The starting design is a 69-residue helical minibinder that lays its first and third helices against an SMI1/KNR4 family protein from Eubacteriales.

Target sequence: MSDYFSLLSETIHSPSNAYHTGTDKAWQEFEKKTGIYFPTDYKKLINKYGTGGLNNFVWFLTPFDTDENVNFMKRSKQMLDAYKISRKQFPDYFQFHVYPEPNGLLPWGYTDNGDELYWKTNCFPDSWEIVLYESASPIYYHYKFSLSELLYKTITNQIYCSILSDFLSCQSIEYIAVNVKQA

Starting binder sequence: MSDKEEKEEMEIFFEIFKFKLIFILGDDDDDGEELEKLEDIFFNSDSPKDLFSKFKKLMRKIFRKRRRR

Predicted complex (target, then binder):
Amino acid sequence: MSDYFSLLSETIHSPSNAYHTGTDKAWQEFEKKTGIYFPTDYKKLINKYGTGGLNNFVWFLTPFDTDENVNFMKRSKQMLDAYKISRKQFPDYFQFHVYPEPNGLLPWGYTDNGDELYWKTNCFPDSWEIVLYESASPIYYHYKFSLSELLYKTITNQIYCSILSDFLSCQSIEYIAVNVKQA
Amino acid sequence: MSDKEEKEEMEIFFEIFKFKLIFILGDDDDDGEELEKLEDIFFNSDSPKDLFSKFKKLMRKIFRKRRRR
Repeated sequence: MSDYFSLLSETIHSPSNAYHTGTDKAWQEFEKKTGIYFPTDYKKLINKYGTGGLNNFVWFLTPFDTDENVNFMKRSKQMLDAYKISRKQFPDYFQFHVYPEPNGLLPWGYTDNGDELYWKTNCFPDSWEIVLYESASPIYYHYKFSLSELLYKTITNQIYCSILSDFLSCQSIEYIAVNVKQA
Repeated sequence: MSDKEEKEEMEIFFEIFKFKLIFILGDDDDDGEELEKLEDIFFNSDSPKDLFSKFKKLMRKIFRKRRRR
């Protein structure tokens, strides 16, 4: 059985300086405080790489950076509130439930194109699935993959989606660490 | 897809995108000039695909600008 986080981490070069990384203790405290429990591979990704994104295009939310553009609590609330309002106005185009509703969407990231990158949650965080919404379109991708499996298979051209593949599958993959003055 | 159906789809996604920008980005004055371009983008787009492409370009400009500040 493949460990997709290990495969992913062998494919991505670690930045020389990682910023606002997590620790097992910081995750335990955050999960206990909020009641939100996360997939193991996501926690490992944030612990290893910190604030940043892949190929300057895919950006991850994190509990451990206070920048409102990437802070998990602030940014996910913004994304989910917008999704709920859009669902009321345009129900044919926004049909998913939102966390903490059963099987609701919970964001893990976004792209520079404004694409919205979600888990479809369930009772077992390590079994969460992926839902990607292509910004300003009717297009969704749904994968029965973990985050690390999604990223690894996209990078290695085992799957194609219009949201990620043009930016992650034809180039070397760098994790771009962000500490731009946090100004 | 007929021309009428494409126009209706473009109108729907123009409203969706406009709402997304206003709601998520808030009252940031640096983004106001970019938001004013939305109607020009809509009226200068020939198809839903063309419209979506221009929305993505605008989004990239806004996000990259916000990361620099």

Helix 1 supplies a largely hydrophobic face. Its Ile12 and Ile16 rest against an aromatic patch formed by target Phe90, Tyr93 and Phe94, while its Phe19 and Phe23 lie along the target helix running through Gln78 to Ile85. Between them, binder Lys20 forms a salt bridge with target Glu116 and hydrogen bonds with Ser135 and the backbone of Gly114.

Binder Phe13 and Phe17 from helix 1 join Phe52 and Phe55 from helix 3 around the target loop from Ala136 to Pro138. The rest of helix 3 meets more polar ground: its Lys56 pairs with target Glu134, and its Arg60, Phe63, Arg64 and Arg67 gather around target Asp112.

All structures and outcomes described here come from computer prediction, and none has been tested by experiment. Each mutant is made from the working design, the best one so far, and is compared with it.

## Mutant 1: R60S

Predicted binding is weaker with R60S. Arg60, in binder helix 3, lies against target Asp112 and Asn113, making a backbone-to-backbone hydrogen bond with the first and a hydrogen bond with the second. Serine keeps the bond to Asn113 but loses the backbone bond and the close fit against both residues. A few contacts appear elsewhere, yet the short side chain seems to cover this loop too poorly. Arg60 stays.

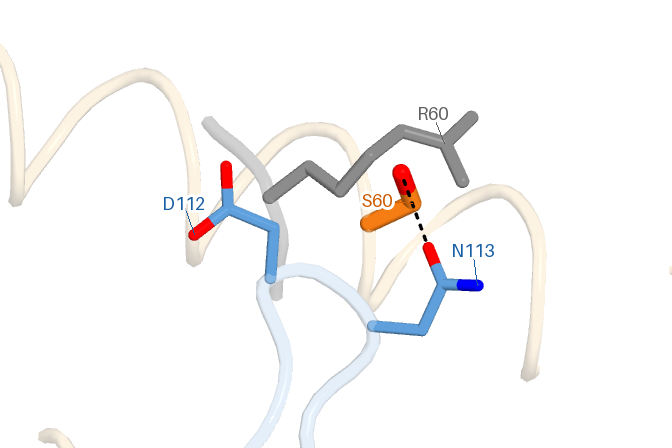
The R60S site beside target Asp112 and Asn113, with the old side chain in gray, the new one in orange and target residues in blue. The close-ups each come from a single predicted structure, whose polar contacts are dashed; a bond that most other predictions lack is treated as absent in the text.

## Mutant 2: I24M and R60Q

Combining I24M with R60Q leaves computed binding essentially unchanged. Binder Ile24 only grazes target Arg75 and Gln78, and with methionine there a backbone hydrogen bond to Gln78 appears. Gln60 preserves the backbone bond to target Asp112, the packing against it and the hydrogen bond to Asn113.

Glutamine is longer than serine and can donate hydrogen bonds, so it plausibly does much of the arginine's work without a charge, although the two mutations could be offsetting each other. Neither is adopted.

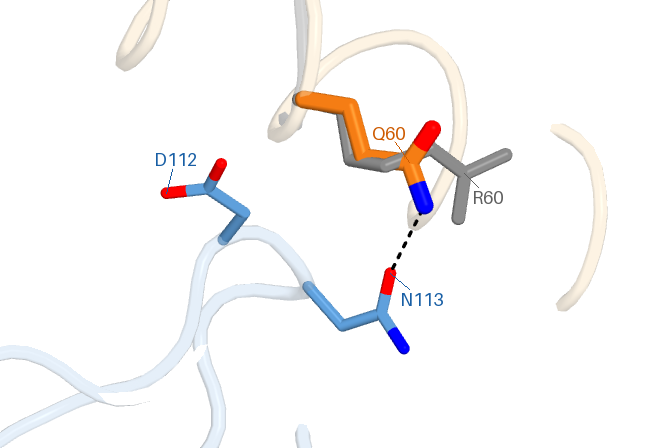
R60Q shown with target Asp112 and Asn113.

## Mutant 3: F19A

F19A makes little difference to predicted binding. The ring of Phe19, in binder helix 1, lies over target Ala82 and Ile85, whereas alanine is too short to keep any lasting contact. Nearby, binder Glu15 comes against target Phe90 and binder Lys20 against Ser135. Either these adjustments compensate or the ring contributes little, a reminder that a large hydrophobic residue at an interface need not be essential. The working design keeps Phe19.

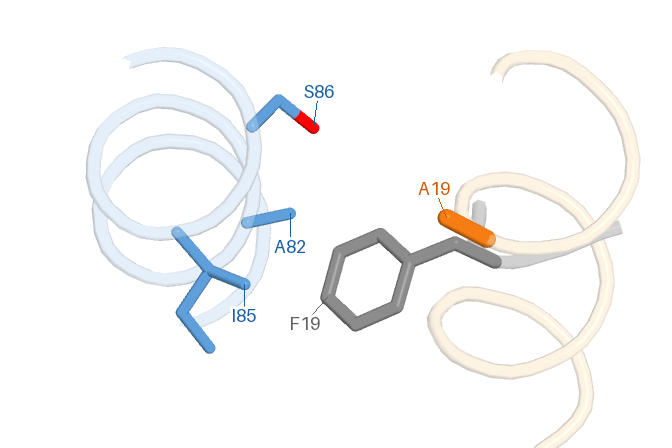
F19A alongside target Ala82, Ile85 and Ser86.

## Mutant 4: R60E

With R60E, computed binding goes down. Glutamate gives up the arginine's hydrogen bonds and hardly reaches target Asp112 and Asn113, and the neighboring binder Met59 loses its contacts with target Asn113 and Gly114. Glutamate is about the size of glutamine, so charge is the likely problem: its carboxylate would repel that of Asp112. The mutation is discarded.

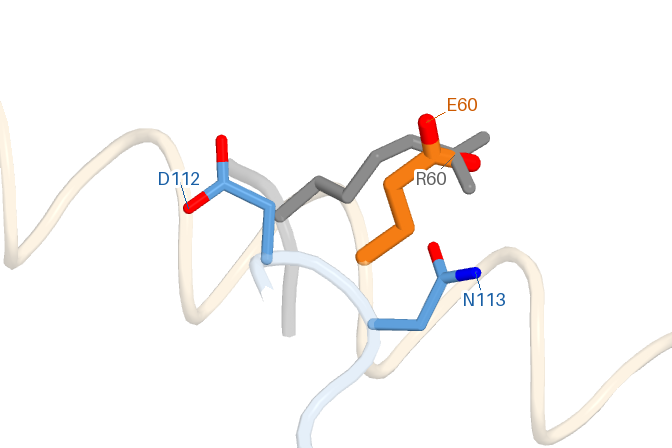
R60E next to target Asp112 and Asn113.

## Mutant 5: E9T and I12F

The helix 1 pair E9T and I12F gives much weaker predicted binding. Binder Glu9 has only a marginal contact with target Pro138, which threonine loses. Phe12 meets the same target rings as Ile12, Phe90 and Tyr93, while binder Phe13 loses contact with target Ala136 and binder Phe23 with Asp81.

These changes do not readily explain so large a drop. The bigger ring may disturb the seating of the helix, and threonine favors helices less than glutamate does, but the effects cannot be separated. Both mutations are dropped.

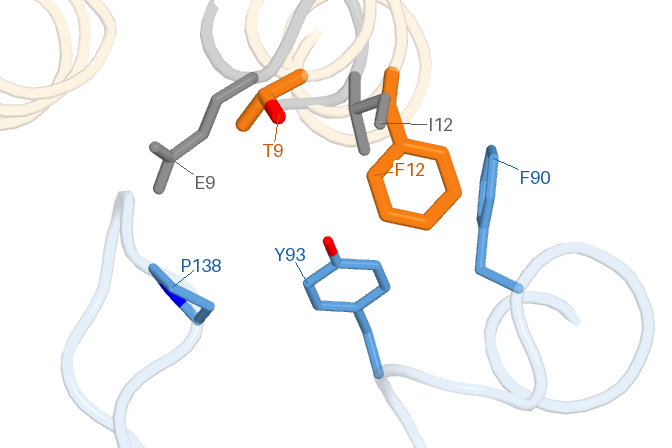
I12F and E9T with target Phe90, Tyr93 and Pro138.

## Mutant 6: R67F

Computed binding falls with R67F. Near the end of binder helix 3, Arg67 rests against target Trp59 and forms a salt bridge with Asp112. Phenylalanine keeps neither interaction and settles instead among target Asn69, Arg75 and Tyr110. The rigid ring apparently cannot follow the arginine's path, and its new, rather polar surroundings seem a poor exchange. Arg67 remains in the working design.

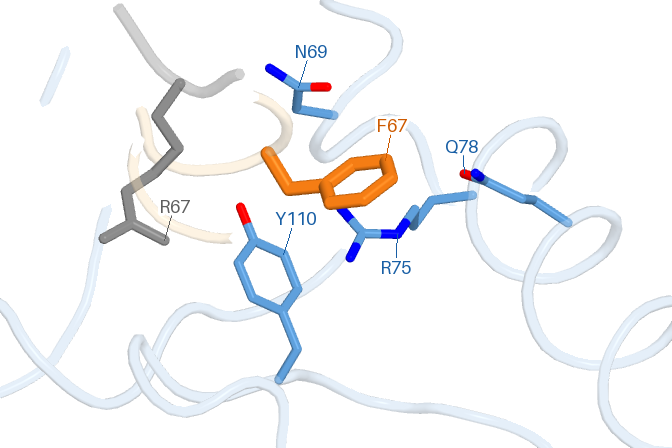
R67F with target Asn69, Arg75, Gln78 and Tyr110, the old binder being superimposed on the new pose.

## Mutant 7: F52R

F52R makes predicted binding stronger. Phe52, in binder helix 3, covers target Ala136, Ser137 and Pro138. Arginine keeps the first two contacts and gives up the proline, while farther along the helix binder Phe63 gains contact with target Tyr110.

The arginine forms no salt bridge here, so the gain has no obvious electrostatic source. A flexible side chain may simply fit beside this loop more easily than an aromatic ring does. This mutant becomes the working design.

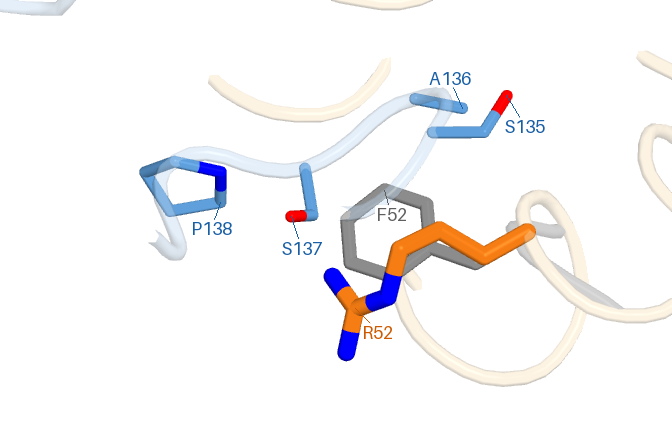
F52R against target Ser135, Ala136, Ser137 and Pro138.

## Mutant 8: I12H and R60E

When I12H and R60E are introduced together, predicted binding weakens. His12 keeps the isoleucine's contacts with target Phe90 and Tyr93 and adds a hydrogen bond to the tyrosine. Glu60 retains only the backbone bond to target Asp112, and binder Arg64 loses its salt bridge with that aspartate.

R60E is unfavorable by itself in mutant 4 and could account for the decline, which leaves the value of the histidine unknown. Neither mutation is kept.

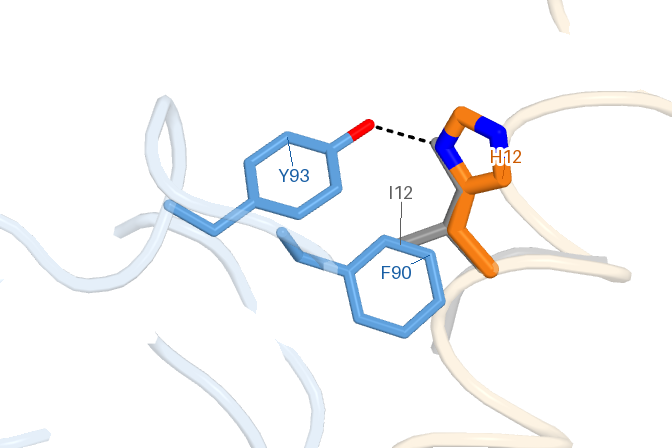
I12H with target Phe90 and Tyr93.

## Mutant 9: I12Y and K20N

Computed binding goes down sharply with I12Y and K20N. Tyr12 still lies against target Phe90 and Tyr93. Asn20, however, is shorter than lysine and uncharged, so it loses the salt bridge with target Glu116 and merely brushes Ser86.

The lost ion pair is a plausible cause, but mutant 5 also combines a ring at position 12 with a large drop, so the tyrosine may share responsibility. The working design retains Ile12 and Lys20.

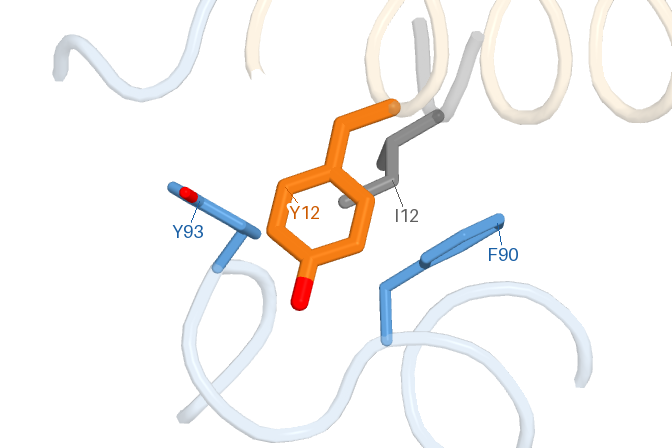
I12Y beside target Phe90 and Tyr93.

## Mutant 10: E9I and I16W

For E9I with I16W, predicted binding is far weaker. The binder can no longer be placed on the target with confidence, so the new side chains cannot be assigned contacts. In the working design, Glu9 is peripheral, whereas Ile16 fits against target Phe90 and Phe94. Tryptophan may be too bulky for that space, although the change at position 9 could also contribute. The pair is set aside.

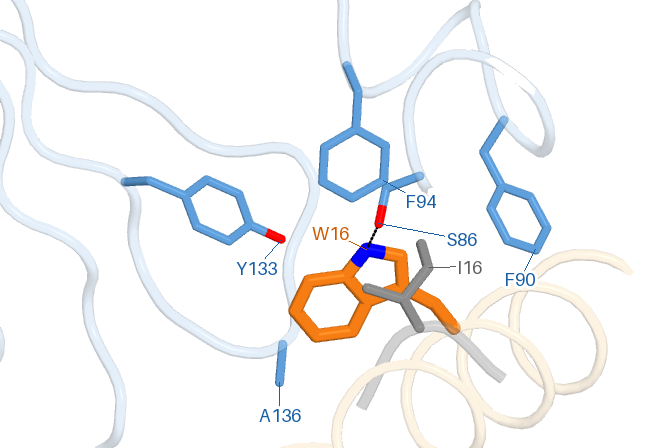
I16W with target Ser86, Phe90, Phe94, Tyr133 and Ala136.

## Mutant 11: R52L

R52L holds computed binding at about the same level. Leucine touches target Ala136 and Ser137 just as arginine does. Elsewhere, binder Ile16 adds contacts with target Tyr93 and Ala136, and binder Lys20 recovers its hydrogen bond to the backbone of target Gly114.

Since a neutral side chain serves as well, the advantage of Arg52 over phenylalanine probably owes more to shape than to charge. With no gain from leucine, Arg52 stays.

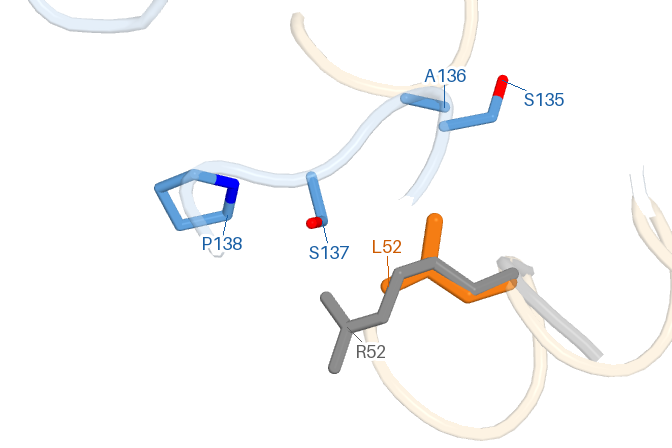
R52L beside target Ser135, Ala136, Ser137 and Pro138.

## Mutant 12: I12F and I16A

Pairing I12F with I16A lowers computed binding. Both positions keep their target partners, Phe90 and Tyr93 for Phe12, and Phe90 and Phe94 for Ala16. Farther away, binder Phe23 loses contact with target Gln78, and binder Arg64 its salt bridge with Asp112.

A methyl group buries less surface than isoleucine even when it touches the same residues, and a larger neighbor need not fill the gap. Either mutation may be responsible, and both isoleucines are retained.

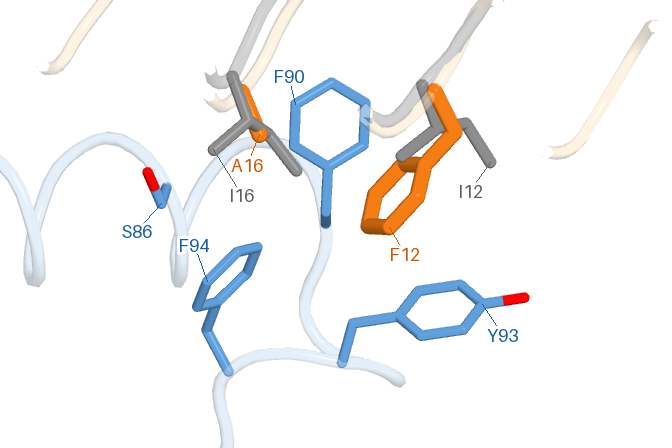
I16A and I12F with target Ser86, Phe90, Tyr93 and Phe94.

## Mutant 13: F63H and R67L

Computed binding goes up with the helix 3 pair F63H and R67L. Histidine keeps the phenylalanine's contacts with target Tyr110 and Asp112 and adds a hydrogen bond to the Asp112 backbone. Leucine preserves the contact with target Trp59, but the salt bridges from binder positions 64 and 67 to Asp112 both disappear. In helix 1, Lys20 gains hydrogen bonds to target Gly114 and Ser135, and Phe19 reaches target Ser86.

A polar ring seems well matched to the loop backbone, and an aliphatic chain to the tryptophan, though neither mutation is tested alone. Both join Arg52 in the working design.

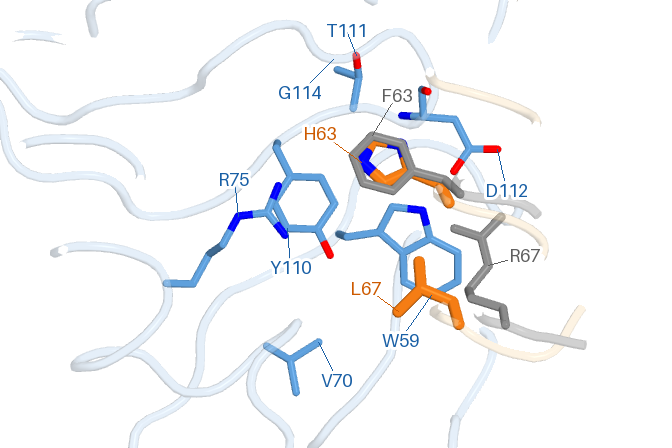
F63H and R67L among target Trp59, Val70, Arg75, Tyr110, Thr111, Asp112 and Gly114.

## Mutant 14: E15G and L67R

Predicted binding is much weaker after E15G and L67R. Glycine removes the contact between binder Glu15 and target Phe90. Arg67 restores the salt bridge with target Asp112 and still touches Trp59, but binder Lys20 loses its hydrogen bonds to target Gly114 and Ser135.

Glycine tends to destabilize helices and could loosen helix 1, although this mutant alone cannot distinguish that from an effect of the arginine. Neither change is carried forward.

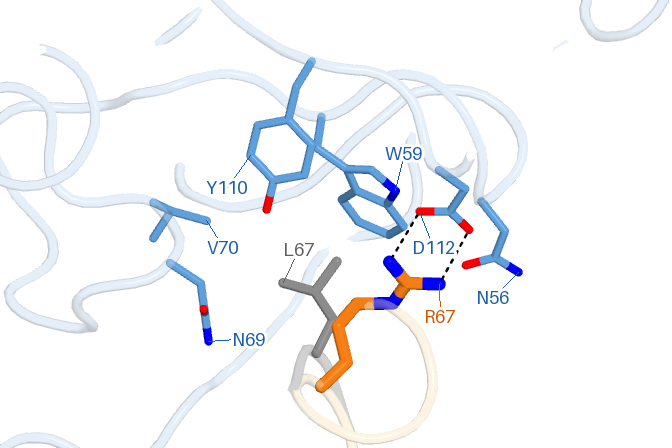
L67R with target Asn56, Trp59, Asn69, Val70, Tyr110 and Asp112.

## Mutant 15: F19I and L67R

F19I together with L67R produces no clear change in predicted binding. Phe19 in the working design touches target Ile85, Ser86 and Gln89, and isoleucine shifts to Ala82 and Ile85. Arg67 again meets target Trp59 and Asp112.

Unless the two effects cancel, position 19 is again tolerant and arginine is acceptable at 67. That points to the glycine as the likelier cause of the drop in mutant 14. The working design is unchanged.

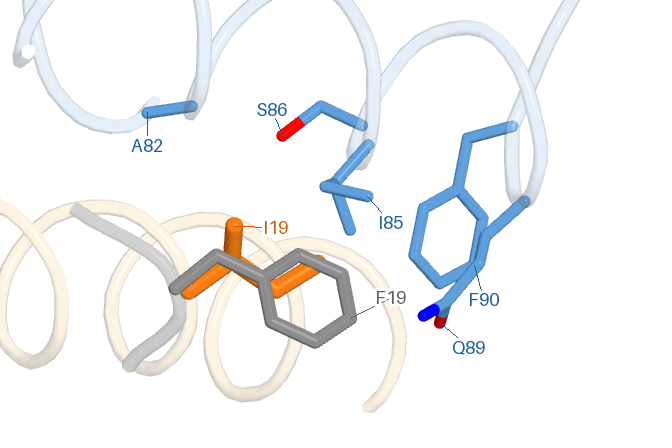
F19I with target Ala82, Ile85, Ser86, Gln89 and Phe90.

## Mutant 16: I24L

Computed binding holds steady with I24L. Binder Ile24 now rests against target Arg75, while leucine only skims Arg75 and Gln78. Together with the methionine of mutant 2, this suggests an edge position where the exact shape of a hydrophobic side chain matters little. Ile24 is kept.

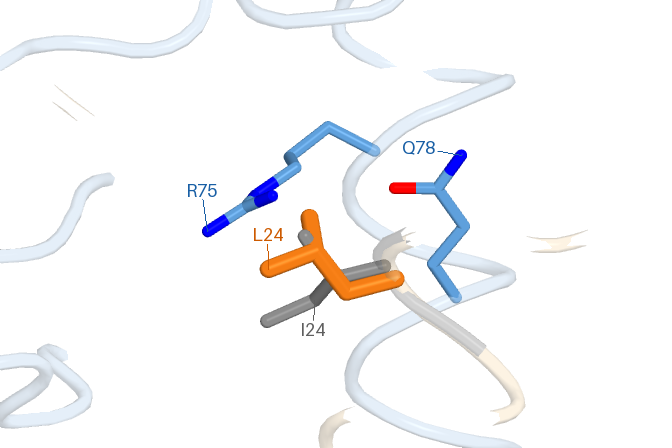
I24L near target Arg75 and Gln78.

## Mutant 17: F55Y and L67A

With F55Y and L67A, computed binding drops steeply. Tyr55 touches target Ala136 as phenylalanine does, with no hydrogen bond to the target for its added hydroxyl. Ala67 has only faint contact with target Trp59, Val178 and Val180, and binder Lys20 loses its bonds to target Gly114 and Ser135.

Uncovering the tryptophan and introducing an unpaired hydroxyl could each be costly, and their shares are unknown. Both mutations are rejected.

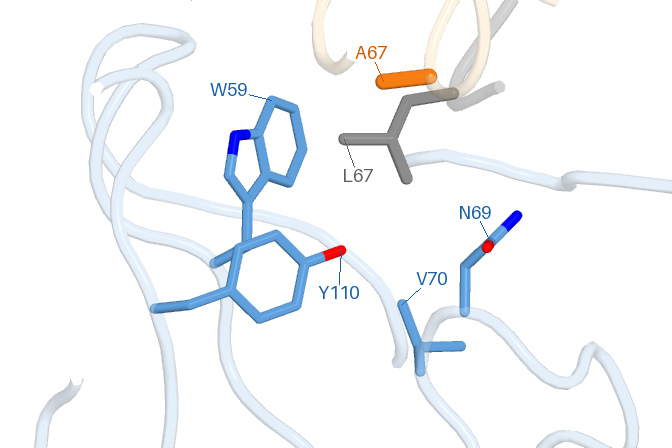
L67A with target Trp59, Asn69, Val70 and Tyr110.

## The final design and what the target favors

The best design overall is mutant 13, carrying F52R, F63H and R67L. Its predicted binding is much stronger than that of the starting design, and its interface is modelled with confidence.

Final binder sequence: MSDKEEKEEMEIFFEIFKFKLIFILGDDDDDGEELEKLEDIFFNSDSPKDLRSKFKKLMRKIHRKRLRR

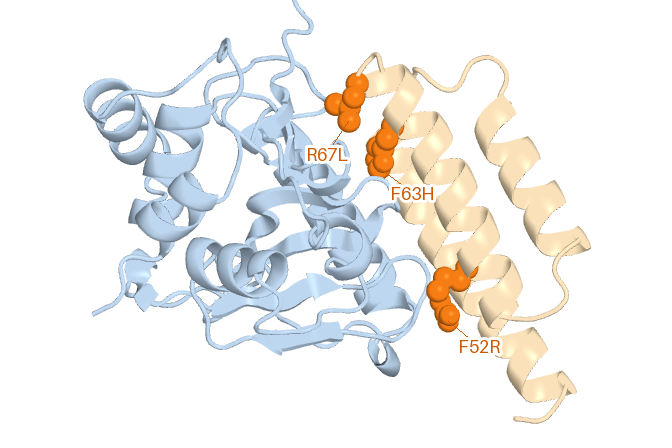
The whole final complex, with the target in pale blue, the binder in pale orange and the side chains that differ from the start as orange spheres.

On helix 1, the predictions favor medium-sized hydrophobic residues at 12 and 16 against target Phe90, Tyr93 and Phe94, and a lysine at 20 that reaches target Glu116. Every mutant altering these positions has weaker predicted binding, although each carries two mutations. Binder Phe13 and Phe23 also make broad contacts but are untested, while positions 19 and 24 tolerate change.

On helix 3, the predictions prefer arginine or leucine to phenylalanine at 52, beside target Ala136. Position 60 favors a long hydrogen-bond donor, arginine or perhaps glutamine, for target Asp112 and Asn113. Histidine at 63 bonds to the backbone of that loop, and is favored in company with leucine at 67 against target Trp59, where arginine also appears to serve.

The clearest choices to avoid are serine or glutamate at binder position 60 and phenylalanine at 67. Paired mutations also argue, less firmly, against rings at 12, tryptophan or alanine at 16, glycine at 15, asparagine at 20, tyrosine at 55 and alanine at 67.